The target was a PF14129 domain protein.

Target sequence: MRRTISLCCLLFGLAFLGQAQNKNPQRFNVEEFRAKQKDYLREKAGLTHEETKAFFPVYFELQDKKAKIHEETWRKSDECERKEMTDHEYEEILKELANSRIACDKLDLEYIEQFKKIIPPKKIYLIQRAEIQFHRHMLKIMHRPQGRHPDKERVRRHR

Starting minibinder: DEDEEDAELVRNILIDLYDGGYPDSPIAQALRRYFRLLRDGPTPESRAEARELLDRFREVLFEA

Structure prediction before any mutation:
Amino acid sequence: MRRTISLCCLLFGLAFLGQAQNKNPQRFNVEEFRAKQKDYLREKAGLTHEETKAFFPVYFELQDKKAKIHEETWRKSDECERKEMTDHEYEEILKELANSRIACDKLDLEYIEQFKKIIPPKKIYLIQRAEIQFHRHMLKIMHRPQGRHPDKERVRRHR
Amino acid sequence: DEDEEDAELVRNILIDLYDGGYPDSPIAQALRRYFRLLRDGPTPESRAEARELLDRFREVLFEA
Repeated sequence: MRRTISLCCLLFGLAFLGQAQNKNPQRFNVEEFRAKQKDYLREKAGLTHEETKAFFPVYFELQDKKAKIHEETWRKSDECERKEMTDHEYEEILKELANSRIACDKLDLEYIEQFKKIIPPKKIYLIQRAEIQFHRHMLKIMHRPQGRHPDKERVRRHR
Repeated sequence: DEDEEDAELVRNILIDLYDGGYPDSPIAQALRRYFRLLRDGPTPESRAEARELLDRFREVLFEA
């Protein structure tokens, strides 16, 4: 079902013809998720082939470091949802969540020096803007309106 | 194996939502529920619910 609201979604689908599965929805995996993210960022920032080859290994190194911090943050969020906690425990969690955001922002700042050795600062800015757009896009396609029945849906896909 | 690959996908989507500033979005809440359904002593019913949850996200992500 293609309920895309932007041209970028259509272009993503076309961009995956050479390496992505086109008819295998049950095969969507982490490698395809990462490939969609990489291709989105590359396209939005206008990276050349050589820039793409040099940039994304460093980019994913940064993402791996932030992923460790986010896993700890997510584990704390899950704990809060499961049980009633004391005021002291809530205070500690609030501070840990704030410190996690600070740590991720510090990593983003540190990696600007590495990125600018590979691509110009304008493209680094465009990458960061594209990250925001990618997150919003993912939220939008996953948060479908449920109140309206797709009753007269004449859009049919033949695969 | 399949269960580990599924968990890795969910983990990566969840991490991405956290990095984007959406840790409390309905989608992030659903993905955390995926792990809760599979925590200590899952039943056939909770496993089926977790699979159904992930398959819906898979379909949406594949079509996008």

The structures and outcomes that follow were predicted by a model, and none was verified by experiment.

## Mutant 1: F62I

Predicted affinity after F62I was essentially unchanged. In the binder's third helix, Phe62 had rested against target Lys23, Asn24 and Pro25. The pose shifted, and isoleucine met target Phe28 while its backbone hydrogen-bonded to target Lys36. One set of contacts apparently substituted for another, and the starting sequence remained the working design.

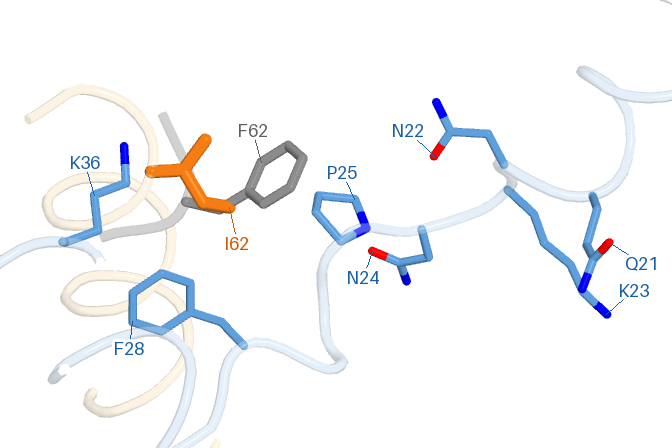
F62I near target Lys23, Phe28 and Lys36, with the old side chain gray, the new one orange and target residues blue. Here and below, any dashes link polar atoms that lie close in one sampled model; the text counts only contacts that most of the models share.

## Mutant 2: E63D

For E63D, the affinity prediction came back flat. Neither glutamate nor the shorter aspartate kept a lasting hold on the target from this third-helix position, so there was probably little to change. Glu63 stayed.

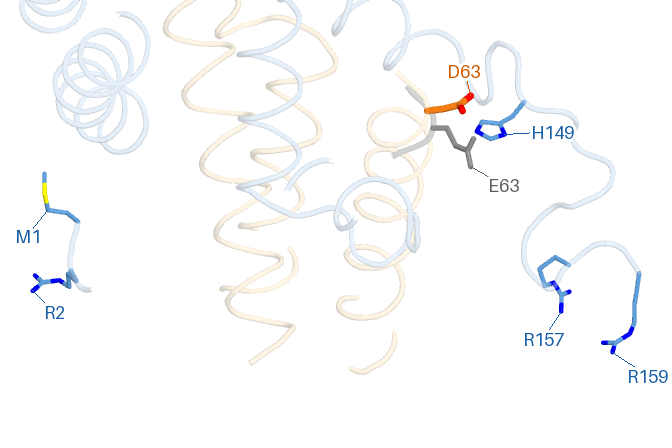
E63D, shown with target Met1, Arg2, His149, Arg157 and Arg159.

## Mutant 3: Y18W

The Y18W mutant was predicted to bind worse. Tyr18, in the binder's first helix, had lain against target His70, Thr73 and Trp74. With tryptophan, the binder could not be placed reliably. The larger ring may have fitted poorly, and tyrosine was retained.

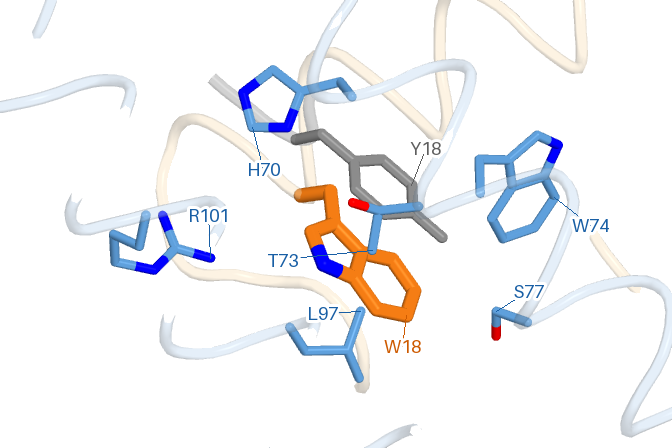
Y18W beside target His70, Thr73 and Trp74.

## Mutant 4: L14V

As a result of L14V, predicted affinity fell. The binder's first-helix Leu14 had leaned on target Trp74, and the mutant gave no dependable binding arrangement. Valine is shorter and less comfortable in a helix, either of which might have mattered. Leucine stayed.

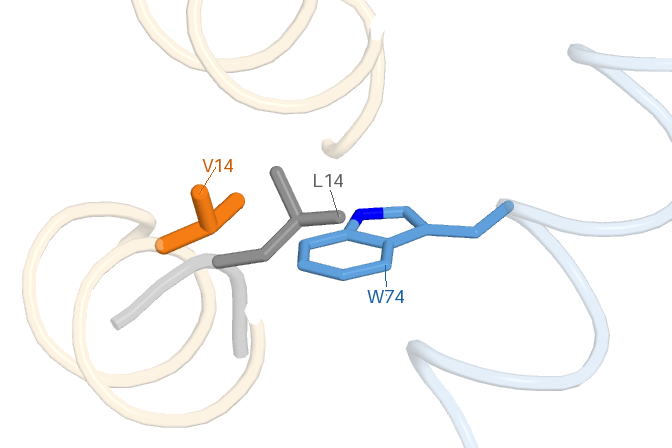
L14V next to target Trp74.

## Mutant 5: I15S

Modelled affinity after I15S improved greatly. In the binder's first helix, isoleucine had touched target Ala67 and His70, and serine kept both while adding Trp74. Elsewhere, binder Leu9, Leu17 and Asp19 gained packing against target Phe33, Met138 and Lys66, respectively. Removing a bulky, branched side chain plausibly let the helix settle closer. This mutant became the working design.

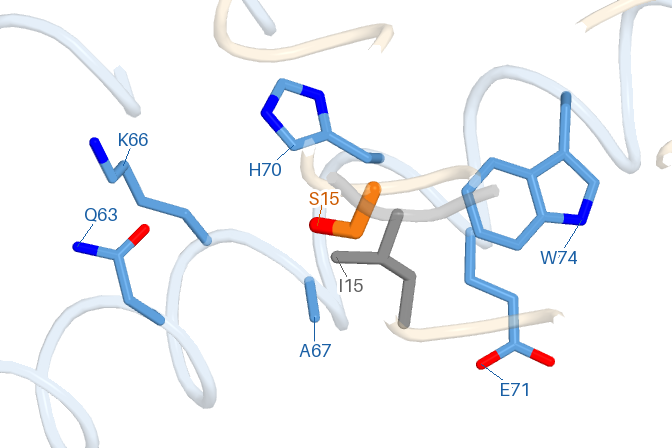
I15S among target Ala67, His70 and Trp74.

## Mutant 6: E2L/I13F

With E2L/I13F, the affinity prediction went down. Both replacements lay in the binder's first helix. Leu2 gave up glutamate's salt bridge to target Arg27, while Phe13 kept isoleucine's contact with target Phe33 and also reached Met138 and Met142. Binder Leu17, however, lost target Met138. Either the missing charge or the added bulk could have been responsible, and neither replacement was kept.

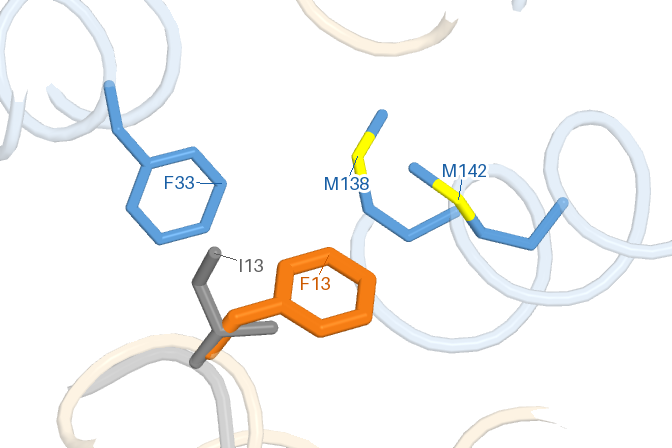
I13F with target Phe33, Met138 and Met142.

## Mutant 7: L9Y

The L9Y mutant was expected to bind far worse. Leu9, in the binder's first helix, had nestled against target Phe28, Asn29 and Phe33. Tyrosine added target Val30, but binder Leu61 lost its contact with target Phe28. The larger, more polar side chain may have crowded a hydrophobic patch shared by two binder helices. The working design kept leucine.

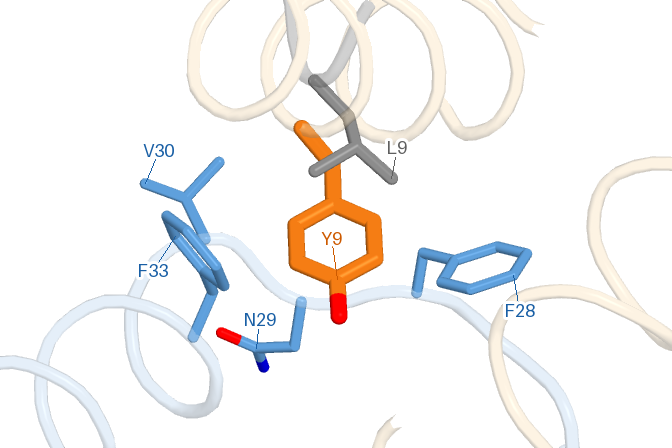
L9Y against target Phe28, Asn29, Val30 and Phe33.

## Mutant 8: E8M

As a result of E8M, predicted affinity was neither clearly gained nor lost. Glutamate and methionine both touched target Val30 from the binder's first helix. The more hydrophobic side chain found no new partner and was not adopted.

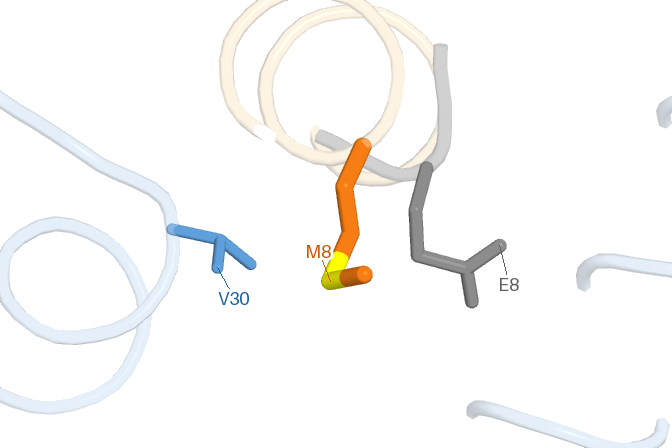
E8M beside target Val30.

## Mutant 9: S25L

Computed affinity after S25L was reduced. Ser25, in a binder loop, had only grazed target Leu139, and leucine made fuller contact. But binder Ile27 lost that same partner, while binder Leu17 and Tyr22 lost target Met138 and His135, respectively. The new packing seemed to come at its neighbours' expense, and serine stayed.

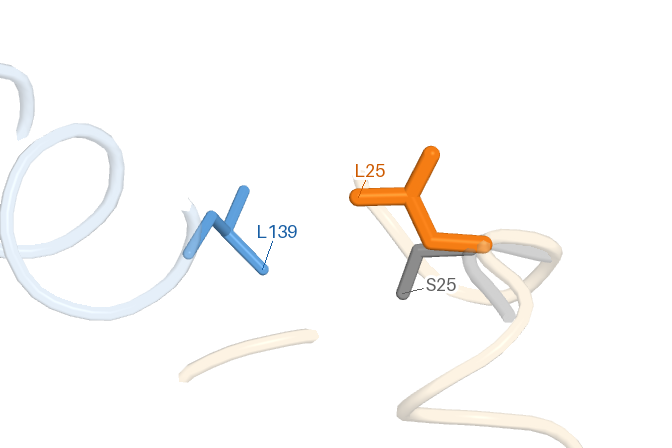
S25L near target Leu139.

## Mutant 10: I27V

For I27V, the affinity prediction went up. In the binder's second helix, the smaller valine met the same target residues as isoleucine: Leu139, Met142 and His143. Binder Asp16 stopped packing against target His135, and the contacts offered no clear explanation for the gain. I27V joined I15S in the working design.

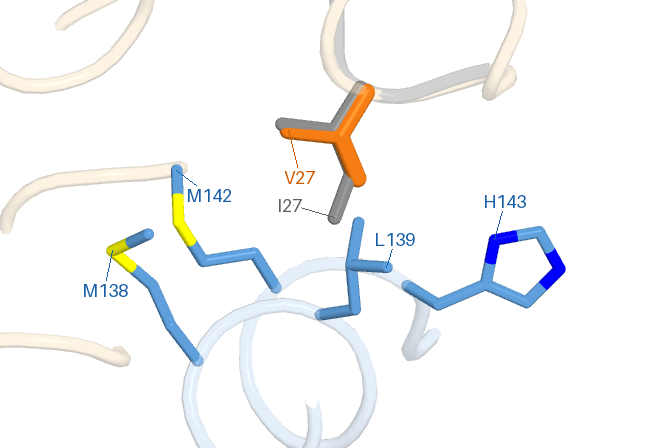
I27V with target Leu139, Met142 and His143.

## Mutant 11: L61W

The L61W mutant was predicted to bind more weakly. From the binder's third helix, both side chains touched target Phe28 and Met142, so the extra bulk brought no new partner. Meanwhile, binder Glu5 lost its hydrogen bond and packing with target Asn29, perhaps reflecting a disturbance of that target loop. Leucine was retained.

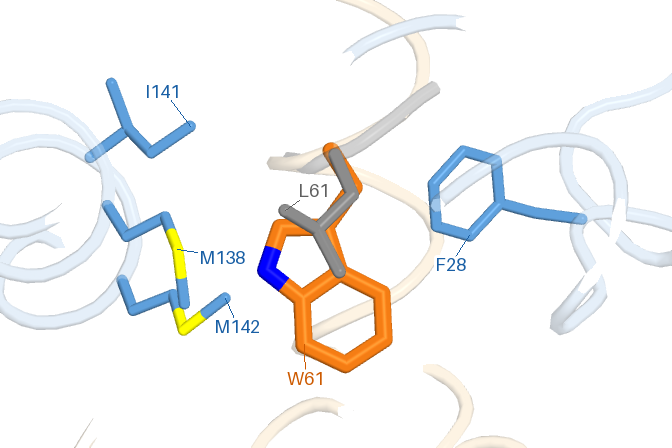
L61W among target Phe28, Met138, Ile141 and Met142.

## Mutant 12: Y18N

As a result of Y18N, much predicted affinity was lost. Where the binder's first-helix tyrosine had spanned target His70, Thr73 and Trp74, asparagine reached only His70, and the pose shifted. Together with Y18W, this suggested a site suited to a ring of tyrosine's size, with both larger and smaller replacements faring worse. Tyr18 stayed.

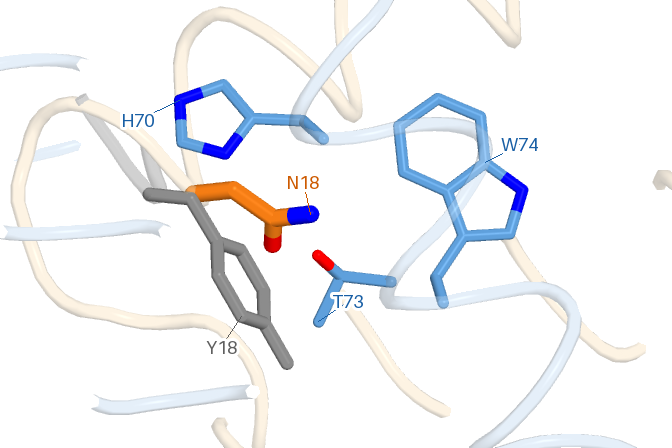
Y18N beside target His70, Thr73 and Trp74.

## Mutant 13: D16Q

Predicted affinity after D16Q improved. The binder's first-helix Asp16 had touched target Phe33 and made a hydrogen bond to Gln37 and a backbone hydrogen bond to His135. In a shifted pose, glutamine preserved these, added hydrogen bonds to target Gln63 and His135, and packed against Met138. Its longer, neutral side chain both donates and accepts hydrogen bonds, which probably suited this partly polar site. Binder Asp6 also gained a salt bridge to target Arg27. D16Q entered the working design.

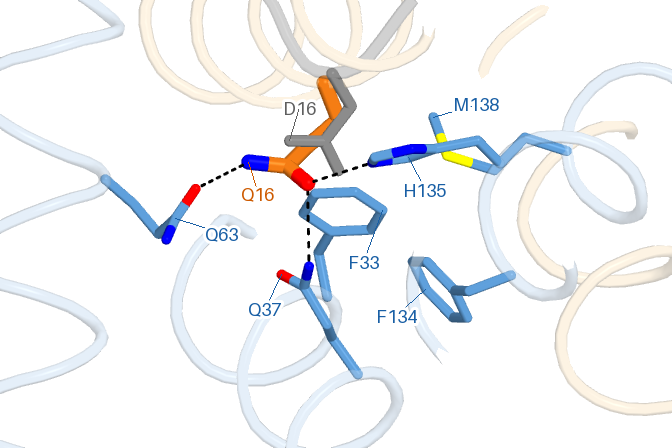
D16Q among target Phe33, Gln37, Gln63, His135 and Met138.

## Mutant 14: R39K/V60E

With R39K/V60E, the affinity prediction stayed about level. The binder's second-helix Arg39 had sat near the similarly charged target Arg75, whereas lysine made no persistent contact. In the binder's third helix, Glu60 kept target Ile141 but lost valine's packing with His137 and Lys140, along with a backbone hydrogen bond to His137. Reduced repulsion may have offset those losses, though the replacements were not tested separately. Neither was carried forward.

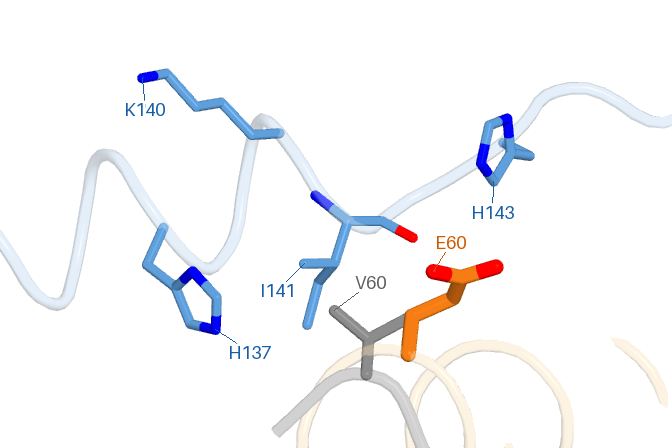
V60E near target His137, Lys140 and Ile141.

## Mutant 15: D19S/R36F

The D19S/R36F mutant was expected to bind better. In the binder's first helix, Ser19 kept aspartate's hydrogen bond to target His70, giving up a salt bridge to Lys66 but removing a negative charge near target Asp108.

In the binder's second helix, Arg36 had paired with target Asp78 while lying close to the positive Arg82. Phenylalanine instead lay against target Trp74, Arg75 and Asp78, and binder Arg33 took over the salt bridge. Less repulsion and new aromatic packing could both have helped, so neither replacement could be credited alone. Both joined the working design.

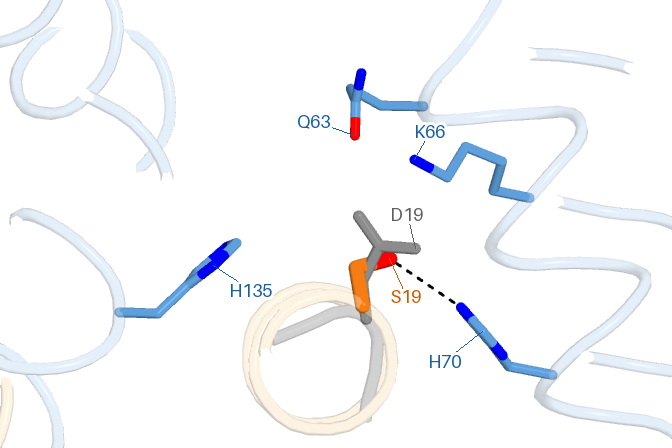
D19S with target Gln63, Lys66, His70 and His135.

## Mutant 16: E2D

E2D resulted in no real gain or loss of modelled affinity. At the start of the binder's first helix, aspartate preserved glutamate's packing and salt bridge with target Arg27, suggesting that either acid could reach. Glu2 stayed.

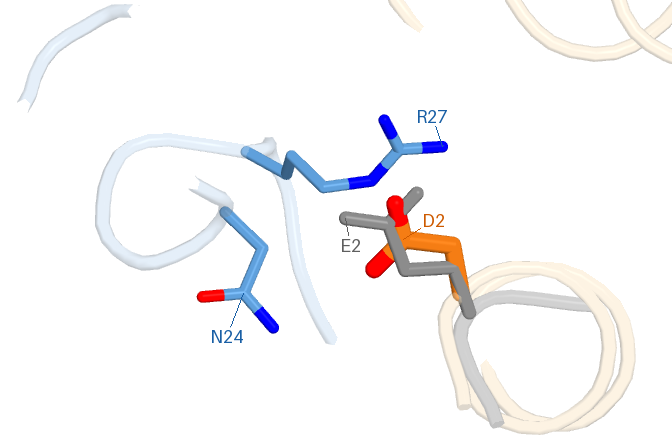
E2D near target Asn24 and Arg27.

## Mutant 17: G20T

Computed affinity after G20T dropped. Gly20, in the binder's first helix, had scarcely brushed target His135. Threonine hydrogen-bonded to it and packed against both it and target Glu131. However, binder Gln16 and Ser19 lost their hydrogen bonds to target Gln63 and His70, respectively, and binder Tyr22 lost target His135. The added side chain probably disrupted its neighbours' fit, and glycine was retained.

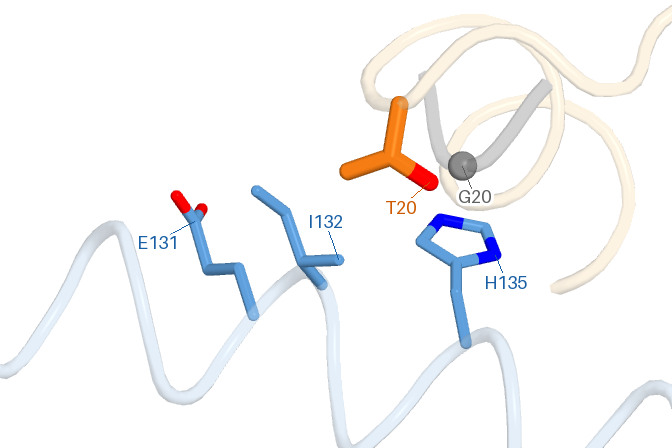
G20T beside target Glu131, Ile132 and His135.

## The final design and the target's preferences

The best design overall carried I15S/D16Q/D19S/I27V/R36F and was predicted to bind far better than the start, with a confidently modelled interface.

Final sequence: DEDEEDAELVRNILSQLYSGGYPDSPVAQALRRYFFLLRDGPTPESRAEARELLDRFREVLFEA

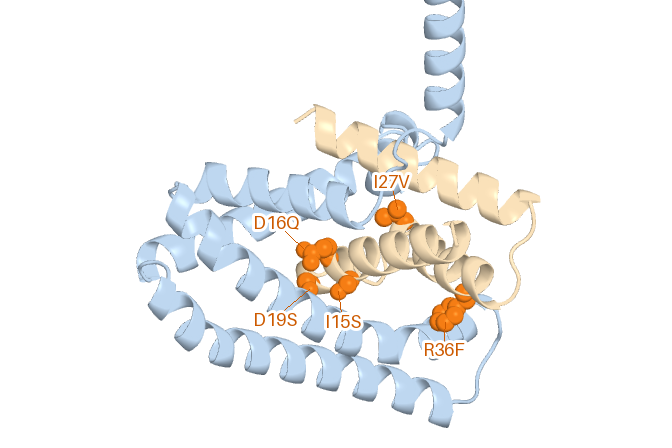
The final complex, with the target pale blue, the binder pale orange and side chains that differ from the start as orange spheres.

The predictions favored an interface carried largely by the binder's first helix: leucine at 9 against target Phe28 and Phe33, leucine at 14 against target Trp74, and tyrosine at 18 across target His70 and Trp74. Among these, they preferred a small serine at 15 and a glutamine at 16 that could hydrogen-bond to target Gln37, Gln63 and His135. Valine suited binder position 27, near target Ile141 and Met142. Binder Ser19 and Phe36 were favored as a pair, replacing charged residues that had sat near like charges on the target.

The predictions argued against trimming binder Leu14 or Tyr18, and against adding bulk at binder positions 9, 18, 20, 25 or 61. Larger side chains often made new contacts while their neighbours lost old ones, so the favored residue was generally one that left room for the rest of the interface to fit.